# Design review: a minibinder for DNA polymerase III subunit chi

The target is the chi subunit of DNA polymerase III from an unclassified Oleiphilus, or possibly one domain of it. Its site consists largely of loops, where aromatic side chains and prolines lie among accessible backbone groups and acidic residues.

Target sequence: MHKQTDIYISKGNAFSDLASIACRIAEKAIAANQTILFVCESDIDAKSLDELLWSYRESSFLPHQQSVSPSPSYPIAIASSQGANDPSFKATDTNICVYLGPTKLAEEPQMKRRMFIVRNDQKQLESARALFKQLKSNGEDINTHDLRR

Starting binder, 75 residues: QPFKMPFKDFVEFMQRYYKKVKGEDMSSDEAKAILQSMAKEVKGDDEEEASEDEELSLAEQQAIFRLFKRAIKRQ

Co-folded model of the target and the binder:
Amino acid sequence: MHKQTDIYISKGNAFSDLASIACRIAEKAIAANQTILFVCESDIDAKSLDELLWSYRESSFLPHQQSVSPSPSYPIAIASSQGANDPSFKATDTNICVYLGPTKLAEEPQMKRRMFIVRNDQKQLESARALFKQLKSNGEDINTHDLRR
Amino acid sequence: QPFKMPFKDFVEFMQRYYKKVKGEDMSSDEAKAILQSMAKEVKGDDEEEASEDEELSLAEQQAIFRLFKRAIKRQ
Repeated sequence: MHKQTDIYISKGNAFSDLASIACRIAEKAIAANQTILFVCESDIDAKSLDELLWSYRESSFLPHQQSVSPSPSYPIAIASSQGANDPSFKATDTNICVYLGPTKLAEEPQMKRRMFIVRNDQKQLESARALFKQLKSNGEDINTHDLRR
Repeated sequence: QPFKMPFKDFVEFMQRYYKKVKGEDMSSDEAKAILQSMAKEVKGDDEEEASEDEELSLAEQQAIFRLFKRAIKRQ
């Protein structure tokens, strides 16, 4: 199945801005009965997202765990790309994969929809441009969304 | 298909939340009793006590977890 790719440029330059967007995406995914895997750039970022998902909103119910794969009981999985040589990432099957950052894993999980959420930071934006060029050169269908505007 | 969190996993998820907020472990027996009490409240007073294996809908799990969060914060 051909995967859909979206690249979002966050208005803010902090991880907390990306994490807030991620929580909103996770909430929509639960409502739509979709599994979702978040891939963070670091273990510190993964822990921060995990913490925010617990307290995002009083009415929220966002079953999540730190894992390389979603499950029926835990449709929201959070992983870190710092350990990205783990071959179980490739074996993972998810509906949605969301990278919190502009760096794609060398070995990606199976997915129907791929999102990248990039901070409004010069180095992040340079990496996002390189990512866009790489994916376009592979003939991939990419949509970009500039949330700064 | 709606998500289906088995009773055992929902109990564990509630325990993880309790540990996060209170910093203390909640026993499985205590968590099960609270879940069953809140499930009865959400489904109605007319029902007999549900078995541990009874399926909860996503909406019921959402309502139960909201009640649980509120109860813990009042402690």

The binder's N-terminal loop and strand lie along target N33 and S73 to P75. Its helix 1 covers target W54, F61 and P63, while helix 3 meets the target loop from R57 to F61. All structures and effects on binding here are computed, so they are plausible estimates rather than measurements.

## Round 1: F13Y and Y17H

In helix 1, binder F13 rests against target W54, F61, P63 and Y74, and binder Y17 against target W54. The pair of changes ranks worse than the start. Y13 adds hydrogen bonds to target H64 and the L62 backbone, and H17 still meets target W54, but binder M5 and K69 lose contacts. Neither change can be blamed individually.

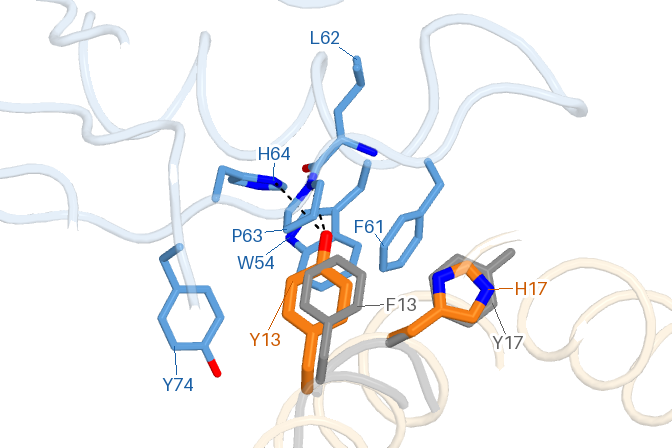
F13Y and Y17H near target W54, F61 and H64, with old side chains gray, new ones orange and target residues blue. Dashes in these pictures mark polar contacts in a single prediction; some don't hold up in repeat predictions, and the text doesn't count them.

## Round 2: F3Y and M5L

Binder F3, in the N-terminal loop, touches target P75 and forms a backbone hydrogen bond to target N33. Binder M5, in the strand, contacts target P63, S73 and Y74. The variant comes out behind in the prediction. Its placement is too uncertain to show why.

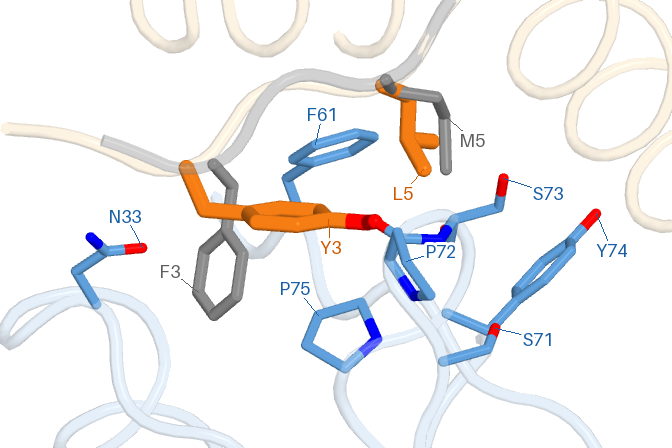
F3Y and M5L beside target N33, F61 and S71 to P75.

## Round 3: F13M and Y17F

These changes remove the ring of binder F13 and the hydroxyl of Y17, both residues that lean on target W54. The result ranks worse. No reliable binding mode emerges, though flexible methionine may fit this aromatic patch less well than a ring.

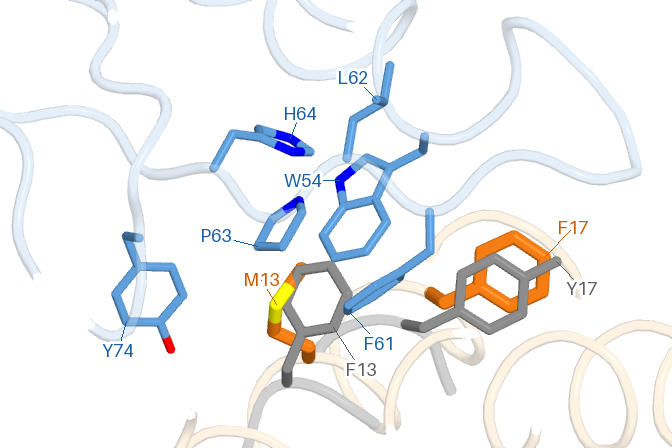
F13M and Y17F with target W54, F61, P63 and Y74.

## Round 4: F3G and R70Y

Binder F3 lies against target P75, and R70 in helix 3 forms a salt bridge with target E58. Replacing both is predicted to be deleterious. The modelled complex is uncertain; lost packing, lost charge or a looser backbone could each contribute.

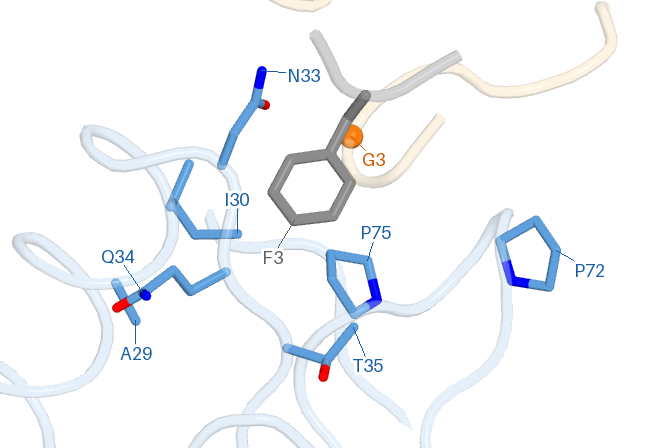
F3G near target I30, N33, P72 and P75.

## Round 5: K20L

Binder K20, in helix 1, contacts target W54 and forms a salt bridge with target E51. Leucine is predicted to be neutral and is not kept. It touches both residues without the charge pair, and binder F65 gains contact with target W54, suggesting that this salt bridge is dispensable.

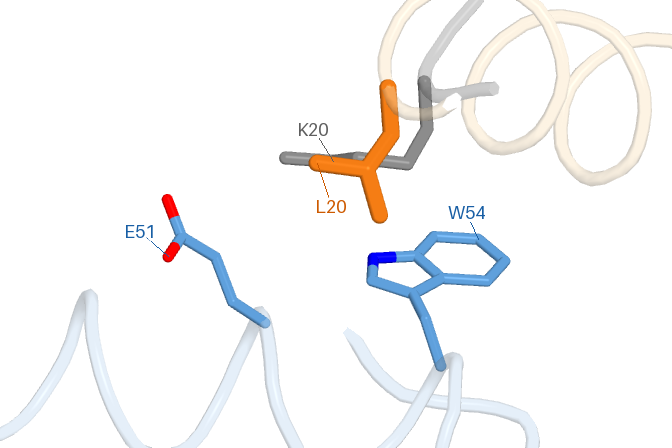
K20L beside target E51 and W54.

## Round 6: F3H and Y17F

Binder F3 meets target N33 and P75, while binder Y17 meets target W54. This combination ranks worse. With no dependable geometry, the effect of a more polar ring at position 3 cannot be separated from that of the missing hydroxyl at 17.

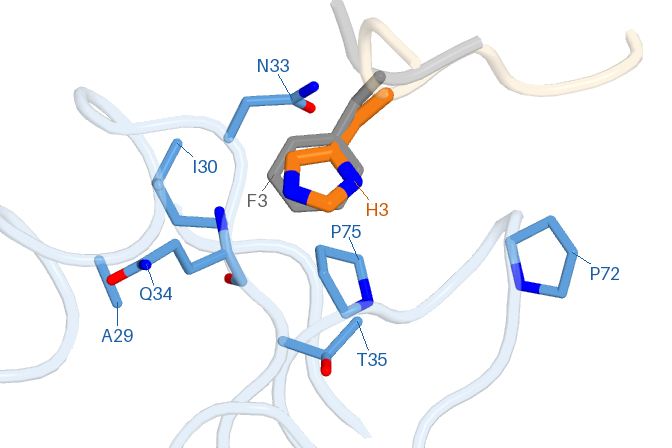
F3H with target I30, N33, T35 and P75.

## Round 7: R16A and K20R

Binder R16, in helix 1, lies on target W54 and hydrogen-bonds to the target H64 backbone; binder K20 pairs with target E51. The changes come out behind in the prediction. The docking is uncertain. Since position 20 tolerates leucine, truncating R16 seems the likelier cause, but it is not tested alone.

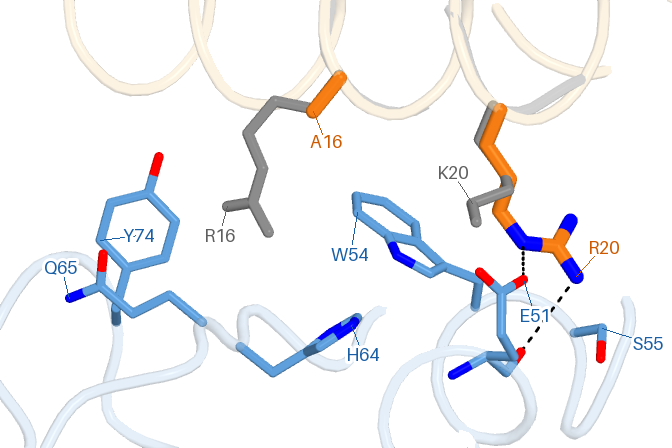
R16A and K20R near target E51, W54 and H64.

## Round 8: K69L

From helix 3, binder K69 hydrogen-bonds to the backbone of target R57, E58 and S60. The change is predicted to be deleterious, and the binder is no longer placed reliably. A leucine side chain cannot donate hydrogen bonds to carbonyls, which probably accounts for the setback.

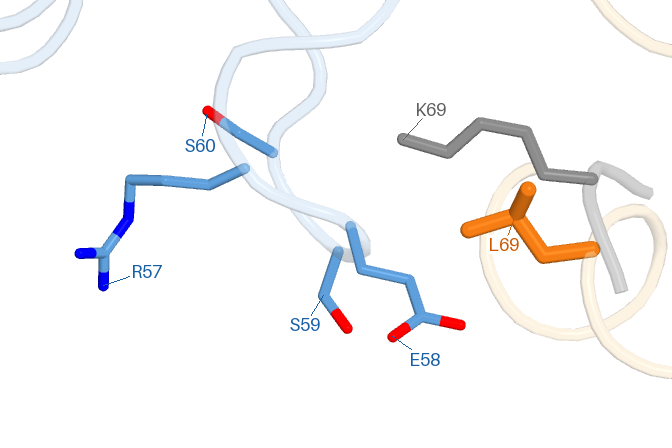
K69L beside target R57 to S60.

## Round 9: K20M and F65M

Binder K20 contacts target E51 and W54, and F65 in helix 3 sits against target F61. The methionines rank worse, so the start remains the working design. The structure is too doubtful to interpret, although losing the ring at 65 is a plausible cost.

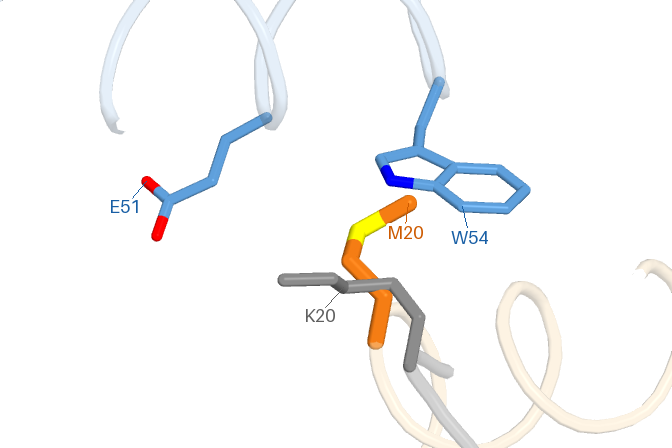
K20M next to target E51 and W54.

## Round 10: R66Q

Binder R66, in helix 3, only grazes target E58. Glutamine ranks far better, and this variant becomes the working design. Q66 hydrogen-bonds to the target E58 backbone. Binder F3, D9 and F13 gain contacts with target T35, Y74 and H64 respectively, while binder M5 leaves target P63 and binder K69 loses its bond to target S60. A shorter, neutral amide probably suits this loop's backbone better than arginine does, despite the nearby acid.

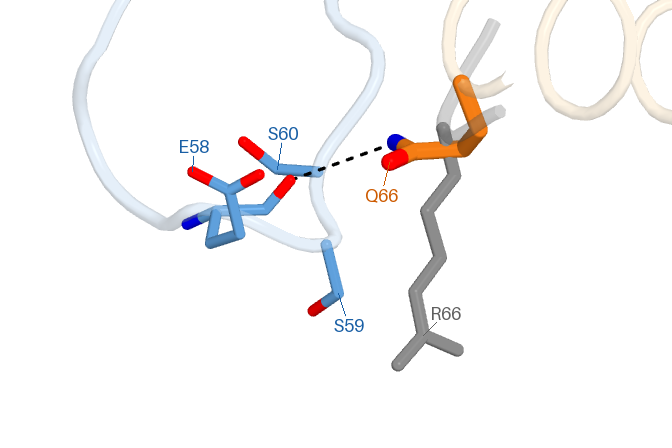
R66Q with target E58, S59 and S60.

## Round 11: P2F and M5Y

Binder P2 makes only marginal contact with target N33, and binder M5 rests on target S73 and Y74. The pair comes out far behind the working design in the prediction. F2 remains peripheral, while Y5 trades target Y74 for F61 and P63. Binder D9, F13 and L58 lose contacts, so the bulkier residue at 5 may shift the interface, even though binder K69 and R70 gain polar interactions.

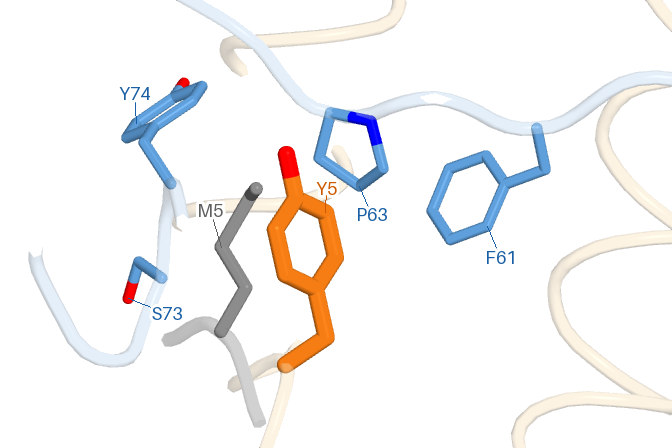
M5Y among target F61, P63, S73 and Y74.

## Round 12: D9E and F13I

Binder D9, in helix 1, hydrogen-bonds to target S73 and Y74, and binder F13 spans target W54, F61, P63, H64 and Y74. The variant ranks far worse. E9 retains only the bond to target S73, and I13 reaches only target W54 and Y74. Isoleucine probably underfills the ring's space, though D9E may share the cost.

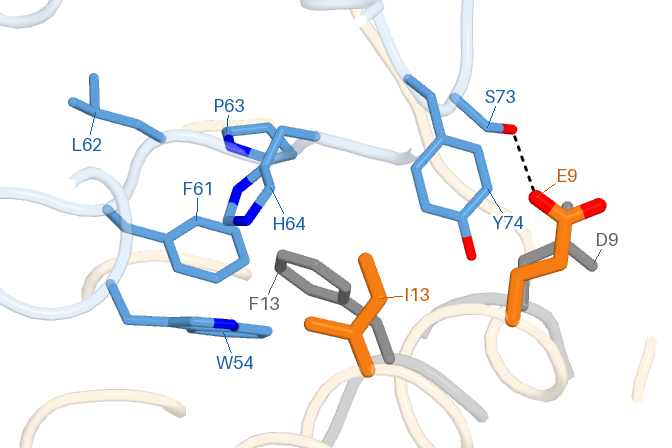
D9E and F13I near target W54, F61, S73 and Y74.

## Round 13: Q66D

Binder Q66 hydrogen-bonds to the backbone of target E58. Aspartate is predicted to be strongly deleterious. D66 scarcely reaches that residue, and a new bond from binder Q62 to the target F61 backbone does not compensate. The likely problem is a short side chain that lacks a donor and brings negative charge toward a glutamate.

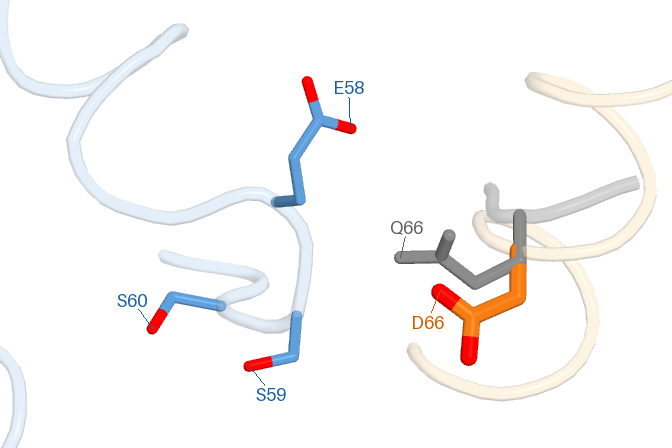
Q66D beside target E58, S59 and S60.

## Round 14: F10M

Binder F10, in helix 1, presses against target F61. Methionine ranks far worse. M10 hardly contacts that ring, and binder Q66 switches its backbone partner from target E58 to S59. Phenylalanine may therefore help position the helices as well as supply packing.

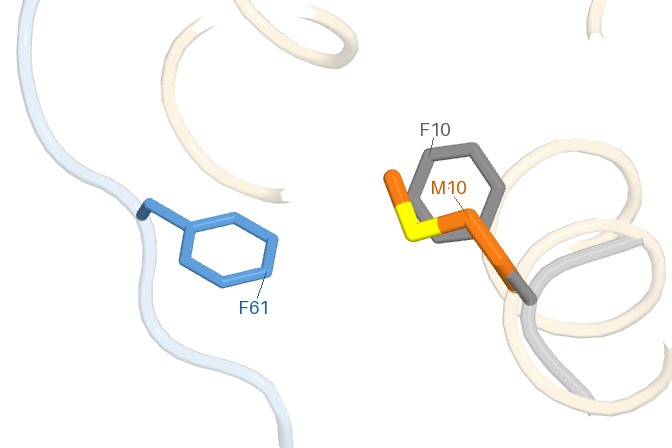
F10M next to target F61.

## Round 15: Q1S and F13Y

Binder Q1 forms a backbone hydrogen bond to target N33, and binder F13 occupies the patch around target W54 and P63. The pair comes out ahead in the prediction, and both changes enter the working design.

S1 retains little contact. Y13 preserves most of the ring packing and hydrogen-bonds to target H64 and the backbone of L62 and H64. Binder K4 now pairs its backbone with target P72 and S73, while binder D9 lets go of target S73 and Y74. The hydroxyl plausibly satisfies polar groups bordering the patch. However, F13Y is never isolated, and the contrast with round 1 could reflect Y17H, Q1S or the presence of Q66.

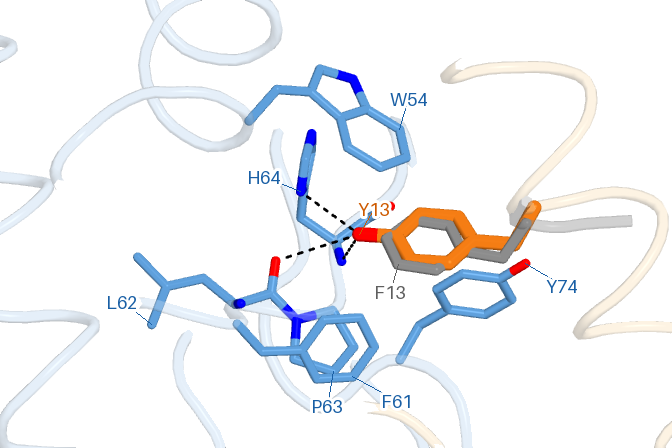
F13Y among target W54, F61 to H64, and Y74.

## Round 16: Q66Y

Binder Q66 still bonds to the target E58 backbone. Tyrosine ranks worse. Y66 merely brushes that residue, and other losses include the salt bridge between binder R16 and target D50. As with arginine and aspartate, the side chain apparently cannot place a donor where glutamine does.

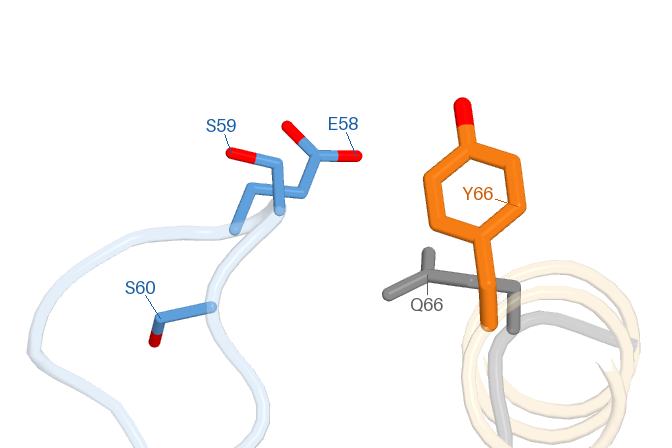
Q66Y near target E58, S59 and S60.

## Round 17: F3H and L58R

Binder F3 now nestles among target I30, N33, Q34, T35, P72 and P75, while L58 in helix 3 touches target F61 and P63. The changes are predicted to be deleterious. R58 keeps leucine's partners, but H3 retains only target N33, to which it hydrogen-bonds, and binder K4 loses its backbone pairing. A hydrophobic ring at 3 may be what holds this segment in place, although a cost from arginine cannot be excluded.

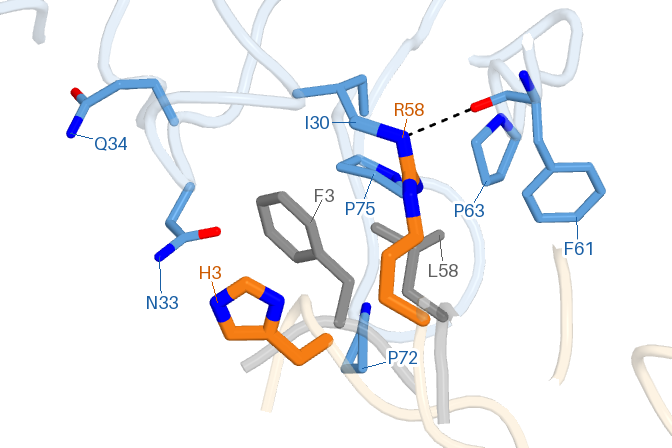
F3H and L58R with target I30, N33, F61, P63 and P75.

## The final design

The best design comes from round 15 and carries Q1S, F13Y and R66Q. It ranks far better than the start, and its interface is predicted with confidence.

Final sequence: SPFKMPFKDFVEYMQRYYKKVKGEDMSSDEAKAILQSMAKEVKGDDEEEASEDEELSLAEQQAIFQLFKRAIKRQ

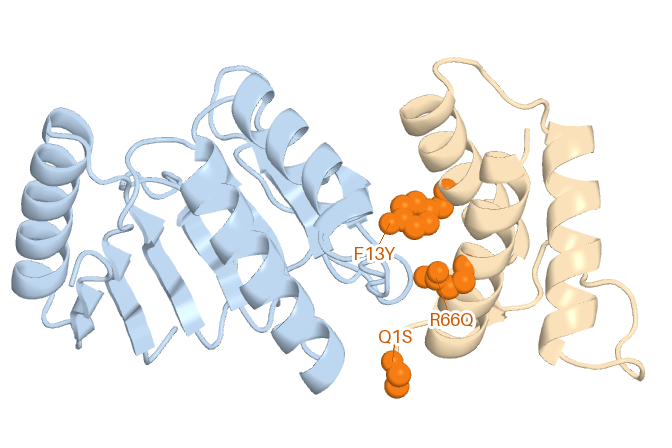
The final complex, with the target pale blue, the binder pale orange and side chains that differ from the start as orange spheres.

## What this target wants

The predictions favor aromatic packing around target W54, F61 and P63. Binder position 13 is central, with phenylalanine or tyrosine in every working design, supported by binder R16, Y17, L58 and F65. Phenylalanine is also preferred to methionine at 10, although it is not a prominent contact in the final model. Binder F3 and M5 cover the target's P72 to P75 loop; every replacement ranks worse, but always alongside another change.

At the target E58 loop, the predictions favor side chains that donate hydrogen bonds to backbone: glutamine at binder 66, the clearest isolated gain, and lysine at 69. The charge at binder 20 appears optional.

The predictions argue against arginine, aspartate or tyrosine at binder 66 and leucine at 69. More tentatively, they disfavor aliphatic residues at 13, small or more polar residues at 3, and truncation of R16.